# Redesigning a minibinder against an N-acetyltransferase

The target was an N-acetyltransferase, or possibly one domain of it.

Target sequence: MSEFPTLIGQRIKLRPLELSDASLLVEAAADGELWNLPFTVVPSAQTVNDYIQHALNGRQAGTILPFVTVDIESGEVIGCTRFWKIDMKNRKLEIGSTWLAARWQRTWANTEAKFLMLQYAFETLDCVRVQFTTDVINEKSRRAILRLGAKQEGIVRHERIMLDGRKRDSVRFSIIDDEWPEIRATLAALLAGRR

Starting binder sequence: GKELAREVVKNLKEYIKTKNEEYLKEVLRAFGLPADEDAYEQIMQIRQIAHEFAAARKDGDTDEEDYKILASILEKLGYPYVLKILKESYK

The two are predicted to dock like this:
């Protein structure tokens, strides 16, 4: 892989996460105090430097491509997302660790971010598979993934025990290269209908 | 039986000193939990515990004082499973 890209949409861009983003991420996460949410790791002032360093270590190892999500009009950092579990020998990866400042969660921003990431994965990285994993009880995430056109592959029952003792069921989804052209057209039409 | 608490505290202190994530994974393993690449959320939860512990502890704290601080943090953050393991081991 050459340089880690910036993915530029019409209203948002996804650029490489940098250590200097620490205060901007805390500001974005403070909208909704997102570090208190279940299911998603979101940085707080106490944890943000370690959060970024973990992502940058994964970037150095070639297993994570961590982005910040930026509103182009304002220049505001509004969240994070990443490719991870990168396995280019088998031309597959996972999209995850996605969060947006609360006021952006009910907008088109998530859909455009996923469009940009899927387009890059299938059209530039030549992936044959993009996968998503979420907790079975995370209904919001499951619905968002299905709206992309992803197919549910199954539930991994009691995949792991969580620190609170809950036996987590994880649901797995995927999009494959054969499906991307139709999904691309659908997502592009949805984005064209938004302001 | 106080070996688990000492091991956990040792790894939390080493993480804070070095920022080497392998110490966070050792805490998960000490509790008998997976520390694989799918443990990202759990590793970040241990990271939060490490920061809370470092903020609360004092130089010269005894093992008993460290144990009480750790147990309080686990209770506050809502981790009753690992808290139970810690308490049962501490006897």
């Amino acid at each position: 892989m050459s340089e880690f890209p910036t993915l530029i949409g019409q209203r948002i861009k996804l650029r490489p996460l940098e250590l200097s983003d620490a205060s901007l991420l805390v500001e974005a996460a403070a909208d909704g105090e997102l570090w208190n949410l279940p299911f998603t790791v979101v940085p707080s002032a106490q944890t943000v430097n370690d959060y970024i360093q973990h992502a940058l270590n994964g970037r150095q190892a070639g297993t994570i491509l961590p982005f910040v999500t930026v509103d182009i009009e304002s220049g505001e950092v509004i969240g994070c997302t990443r490719f991870w579990k990168i396995d280019m020998k088998n031309r597959k990866l996972e999209i995850g660790s996605t969060w947006l400042a609360a006021r952006w969660q009910r907008t088109w921003a998530n859909t455009e971010a996923k469009f940009l990431m899927l387009q890059y994965a299938f059209e530039t990285l030549d992936c044959v598979r993009v996968q998503f994993t979420t907790d079975v009880i995370n209904e919001k995430s499951r619905r968002a993934i299905l709206r992309l056109g992803a197919k549910q592959e199954g539930i991994v029952r009691h995949e792991r025990i969580m620190l609170d003792g809950r036996k987590r069921d994880s649901v797995r989804f995927s999009i494959i290269d054969d499906e991307w052209p139709e999904i691309r057209a659908t997502l592009a039409a949805l984005l064209a209908g938004r302001r | 039986g106080k070996e688990l608490a000492r091991e956990v505290v040792k790894n939390l202190k080493e993480y804070i000193k070095t920022k080497n994530e392998e110490y966070l994974k050792e805490v998960l393993r000490a509790f008998g939990l997976p520390a694989d690449e799918d443990a990202y959320e759990q590793i970040m939860q241990i990271r939060q515990i490490a920061h809370e512990f470092a903020a609360a502890r004092k130089d010269g704290d005894t093992d008993e004082e460290d144990y009480k601080i750790l147990a309080s943090i686990l209770e506050k953050l809502g981790y009753p499973y690992v808290l139970k393991i810690l308490k049962e081991s501490y006897k």

Every structure and outcome here was computed, and none was confirmed by experiment.

Step 1. Replacing Ile46 with Leu, in the binder's third helix, gave worse predicted binding than the starting design. Isoleucine had only grazed the target's Leu163, whereas leucine settled against it, and the binder's Met44 gained contact with the target's Tyr51. These added contacts did not explain the decline. The starting design remained the best design so far.

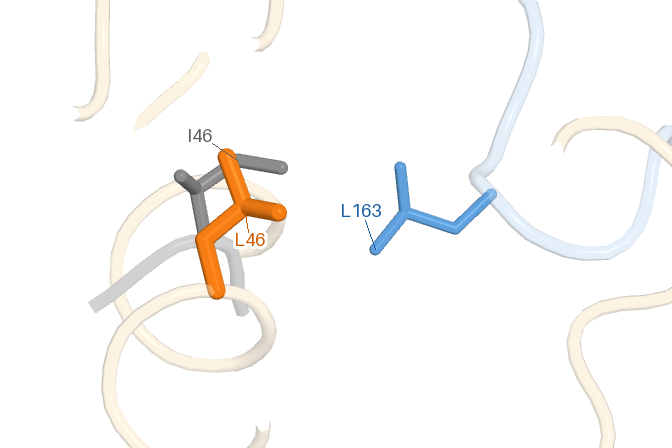
Ile46 to Leu beside the target's Leu163, with the old side chain in gray, the new one in orange and target residues in blue. In every panel, a dashed line is a polar contact in that particular model; the description keeps to bonds found in a majority of the models.

Step 2. The Tyr79 to Asn variant showed far poorer predicted binding. This binder loop residue lay against the target's Leu163 both before and after the replacement. A small polar amide is a poor substitute for an aromatic ring beside a leucine, so the contact probably survived with less hydrophobic surface buried. Tyr79 stayed.

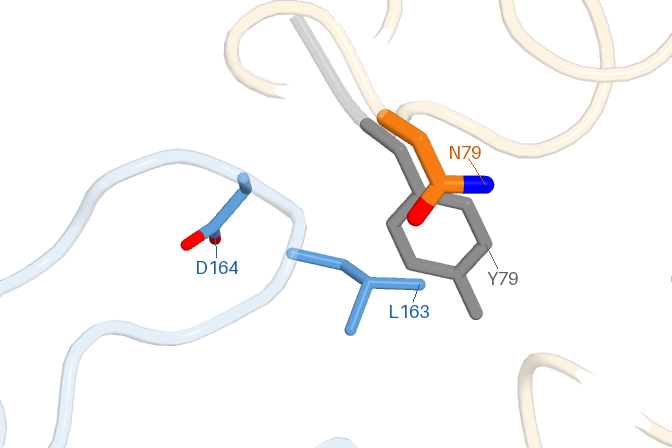
Tyr79 to Asn, with the target's Leu163 and Asp164.

Step 3. With Arg47 to Phe, in the third helix, predicted affinity rose above that of the best design so far. Arginine had rested against the target's Asp50 without forming a salt bridge. Phenylalanine kept that contact and also reached His54, suggesting that a broad nonpolar ring suited this face of the target helix. The binder's Asp38 also gained a backbone hydrogen bond to the target's Arg160, and Gln42 came to lie against that arginine. Phe47 was carried forward.

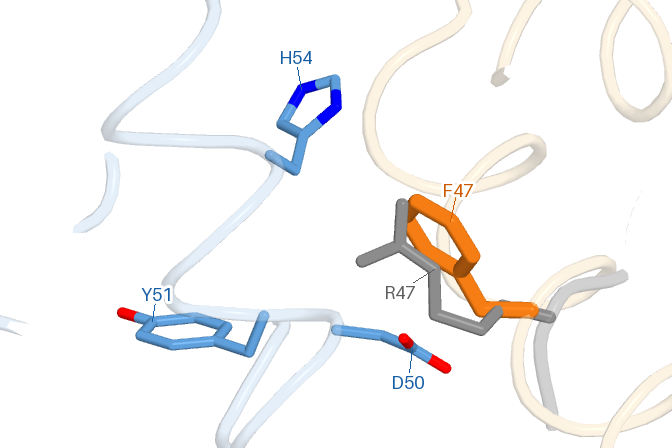
Arg47 to Phe, with the target's Asp50, Tyr51 and His54.

Step 4. With Leu28 to Arg, in the binder's second helix, the target was expected to be held far more weakly. Leucine had just brushed the target's Leu163, and arginine made no lasting contact. The larger losses lay elsewhere: the binder's Asp36 and Gln42 lost their salt bridge and hydrogen bond, respectively, to the target's Arg160, and Glu37 left the target's Lys85. The leucine may have been supporting the binder's own shape, and it was retained.

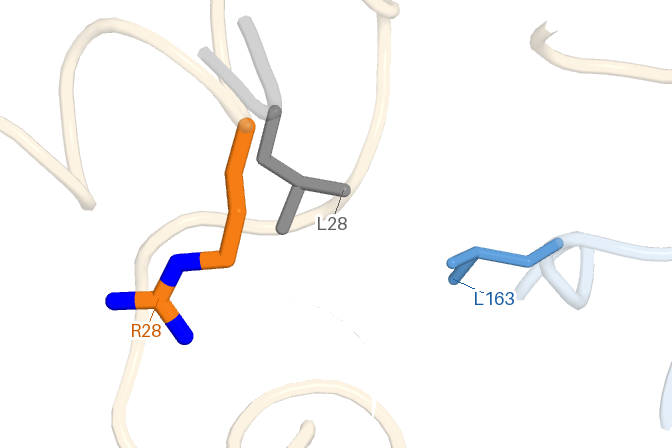
Leu28 to Arg, with the target's Leu163.

Step 5. Modelled binding after Gln42 to Asn, in the third helix, was much weaker. Glutamine had lain along the target's Arg160, hydrogen bonding to it and to the backbone of Ile161. Asparagine, one carbon shorter, kept the Ile161 bond, added one to the backbone of Leu163 and touched Met162 and Leu163, but lost Arg160.

Although the binder's Leu33 gained contacts, the salt bridges from its Lys19 and Asp36 to the target's Asp50 and Arg160 disappeared, as did the backbone bond from its Tyr81 to Leu163. The shorter reach may have shifted how the binder sat. Gln42 stayed.

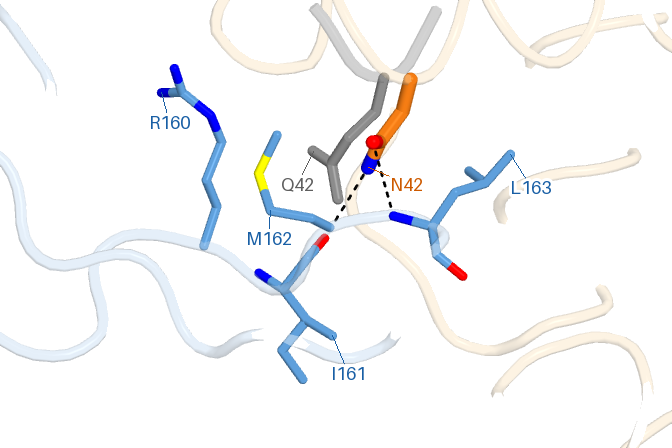
Gln42 to Asn, with the target's Arg160, Ile161, Met162 and Leu163.

Step 6. Introduced into this binder, Leu28 to Ala was a large setback for predicted binding. The faint contact with the target's Leu163 vanished, and the binder's Gln45 also came away from that residue. New contacts from the binder's Leu33 to the target's Ile161 and Leu163, and from Pro34 to Arg160, did not compensate. Since alanine is small and uncharged, the loss of leucine's hydrophobic bulk seemed the likeliest cause. The replacement was dropped.

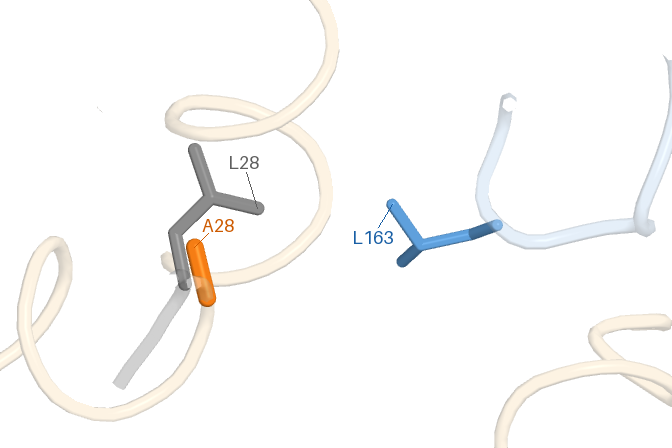
Leu28 to Ala, with the target's Leu163.

Step 7. Against the best design so far, Tyr40 to Phe came out better in the prediction. From the third helix, tyrosine had touched the target's Val41, His54 and Trp84 and hydrogen bonded to Arg82. Phenylalanine gave up that bond and Trp84, but kept Val41 and His54 and nestled against Tyr51 and Arg82.

The gain came even though the binder's Asp38 and Gln42 lost hydrogen bonds to the target's Arg160. Without its hydroxyl, the ring may have fitted this largely aromatic and nonpolar site more comfortably. Phe40 was kept alongside Phe47.

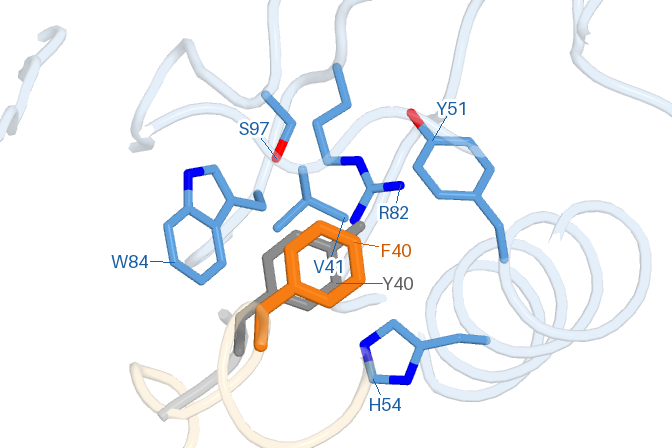
Tyr40 to Phe, with the target's Val41, Tyr51, His54, Arg82, Trp84 and Ser97.

Step 8. The Leu28 to Lys variant showed much poorer computed binding. Lysine lost leucine's light touch on the target's Leu163, and the binder's Asp36 lost its salt bridge to Arg160. Contacts gained by the binder's Asp38, Gln42 and Phe47 did not offset this. Arginine, alanine and lysine had now all fared badly here, pointing to a structural need for a sizeable hydrophobic side chain. Leu28 remained.

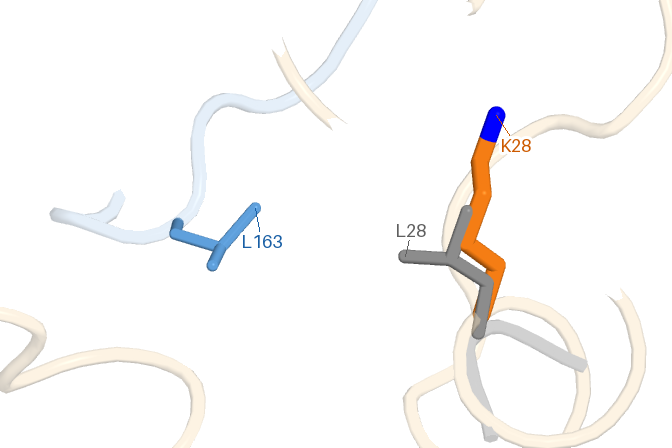
Leu28 to Lys, with the target's Leu163.

Step 9. With Ala39 to Tyr, in the loop before the binder's third helix, predicted affinity sank below that of the best design so far. Alanine had scarcely reached the target's Arg160. Tyrosine pressed against it and hydrogen bonded to the backbone of Glu159, and a few contacts formed elsewhere. However, the binder's Asp36 again lost its salt bridge to Arg160, perhaps because the bulky ring crowded that pairing. Ala39 stayed.

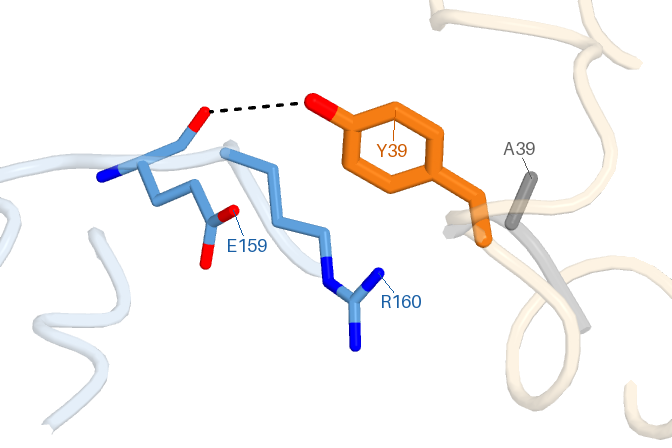
Ala39 to Tyr, with the target's Glu159 and Arg160.

Step 10. With Gly78 to Glu, the target was expected to be held about as tightly as before. Both versions of this binder loop residue only skimmed the target's Asp164, so the new negative charge probably sat too far out to matter. The binder's Asp38 gained a salt bridge to the target's Arg160, and Tyr81 a backbone bond to Leu163, without clear benefit. The replacement was not kept.

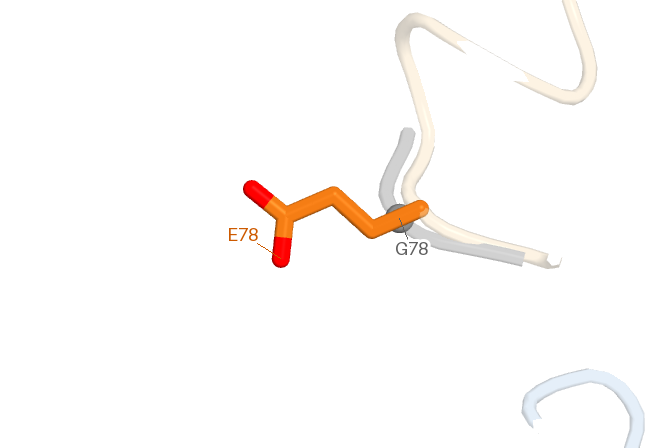
Gly78 to Glu, with no target residue close enough to be drawn.

Step 11. Predicted binding after Ile46 to Leu, now made with Phe40 and Phe47 in place, was stronger. Isoleucine had grazed the target's Leu163, and this time leucine made no steady target contact. Instead, the binder's Asp38 gained a salt bridge and a backbone hydrogen bond to the target's Arg160.

The effect was probably indirect, perhaps a small adjustment in how the third helix sat. The same replacement had lowered predicted binding in step 1, so its value appeared to depend on its surroundings, though neither phenylalanine could be singled out. Leu46 joined the best design so far.

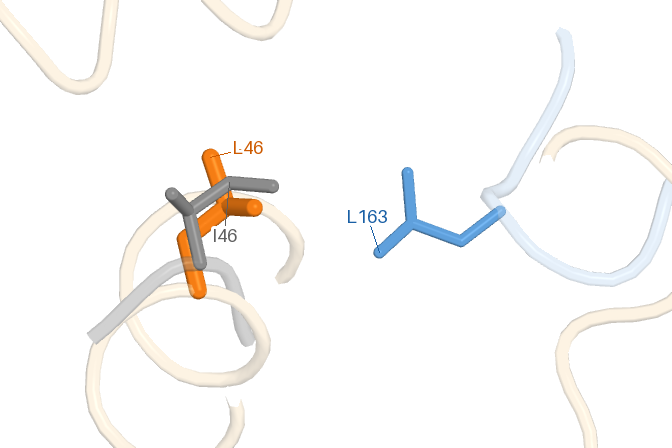
Ile46 to Leu, with the target's Leu163.

Step 12. Introduced into the third helix, Glu41 to Leu was a roughly neutral change for modelled binding. Leucine preserved glutamate's contacts with the target's Val41 and Met162 but could not form its salt bridge to Arg168. The binder's His51 gained contact with the target's Asp50, while Asp38 lost its backbone bond to Arg160. A better match to the nonpolar neighbours may have balanced the lost charge pair. Glu41 stayed.

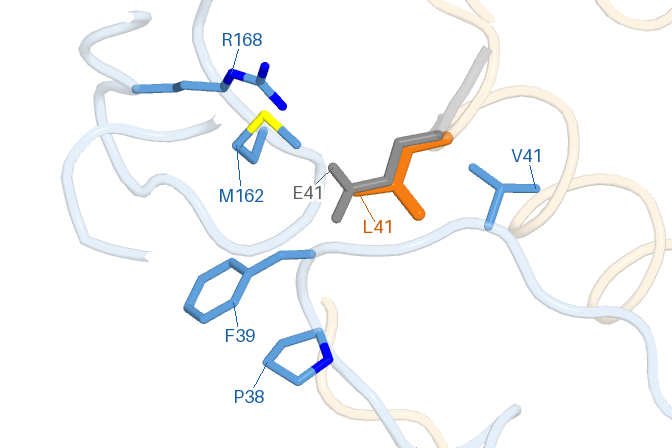
Glu41 to Leu, with the target's Pro38, Phe39, Val41, Met162 and Arg168.

Step 13. Compared with the best design so far, Pro80 to Val, in the binder's fifth helix, was predicted to bind about equally well. Both compact side chains rested against the target's Asp164, so proline's ring seemed dispensable. The binder's Lys19 and Asp38 lost their salt bridges to the target's Asp50 and Arg160, while His51 gained contact with Asp50 and Tyr81 a backbone bond to Leu163. Pro80 was retained.

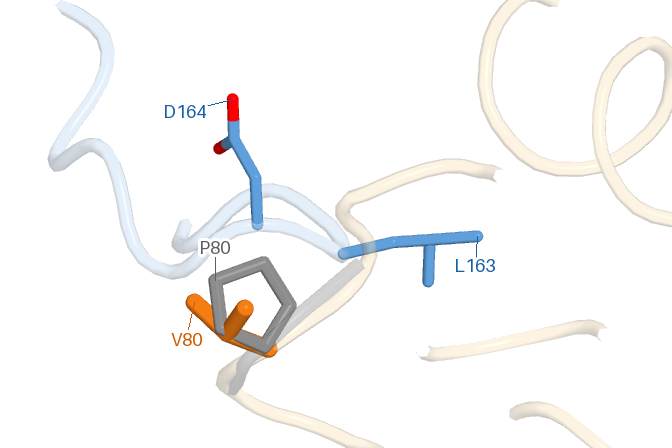
Pro80 to Val, with the target's Leu163 and Asp164.

Step 14. The Glu41 to Phe variant showed essentially unchanged predicted binding. The ring kept the target's Val41 and Met162 and spread onto Pro38, Phe39 and Thr40, at the cost of the Arg168 salt bridge. The binder's His51 and Asp38 changed as in step 12. As with leucine, hydrophobic contact appeared only to make up for what was lost, and the replacement was set aside.

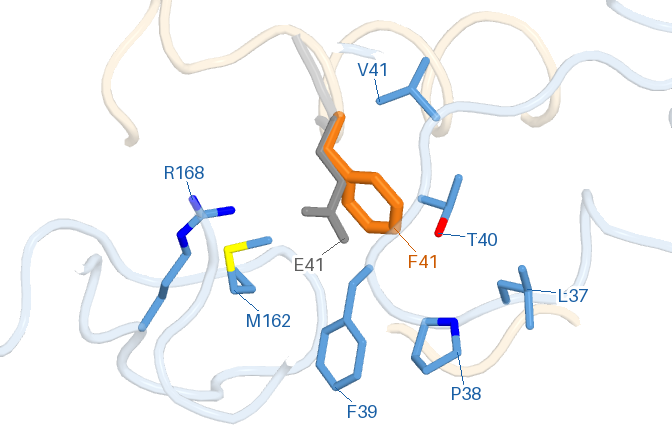
Glu41 to Phe, with the target's Pro38, Phe39, Thr40, Val41, Met162 and Arg168.

Step 15. With Phe47 to His, computed affinity fell below that of the best design so far. Phenylalanine had spanned the target's Thr47, Asp50 and His54, but histidine touched only Asp50, as arginine once had. The binder's Met44 picked up His54, while Phe40 lost the target's Tyr51 and Asp38 lost its salt bridge to Arg160. The smaller, more polar ring apparently covered too little of the target helix. Phe47 stayed.

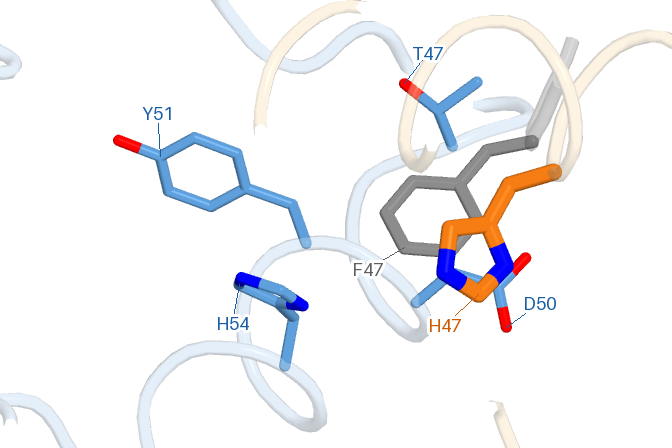
Phe47 to His, with the target's Thr47, Asp50, Tyr51 and His54.

The best design overall carried Tyr40 to Phe, Ile46 to Leu and Arg47 to Phe. It was predicted to bind far better than the starting design, and its interface was modelled with confidence.

Final binder sequence: GKELAREVVKNLKEYIKTKNEEYLKEVLRAFGLPADEDAFEQIMQLFQIAHEFAAARKDGDTDEEDYKILASILEKLGYPYVLKILKESYK

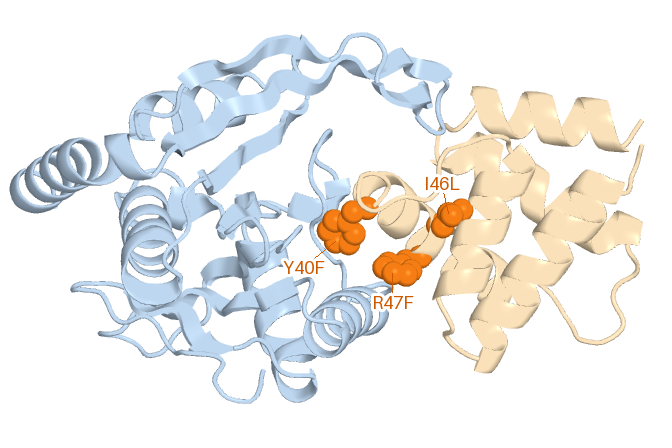
The whole final complex, with the target in pale blue, the binder in pale orange and the side chains that differ from the start as orange spheres.

For this target, the predictions favored nonpolar rings on the patch around its Val41, Tyr51 and His54. Phenylalanine beat tyrosine at binder position 40, and beat both arginine and histidine at position 47. Around that patch, the binder's Tyr15 and Lys19 made polar contacts with the target's Asp50, and Glu21 with His54, though these positions were never varied.

The other anchor was the target's stretch from Arg160 to Gly165. There the predictions favored glutamine's reach at binder position 42 and a large ring at 79, with binder residues 80 to 82 lying alongside. The acidic Asp36 and Asp38 paired with the target's Arg160, and every variant that lost the Asp36 bridge fared worse. Leu28 appeared to matter as hydrophobic support, and leucine at 46 was favored only once both phenylalanines were present. Positions 41, 78 and 80 tolerated the replacements tried but gained nothing from them.

The predictions argued against a small or positively charged residue at binder position 28, a bulky ring at 39, and asparagine at 42 or 79. They also gave no reason to chase extra contacts for their own sake, since several variants gained them without improving predicted binding.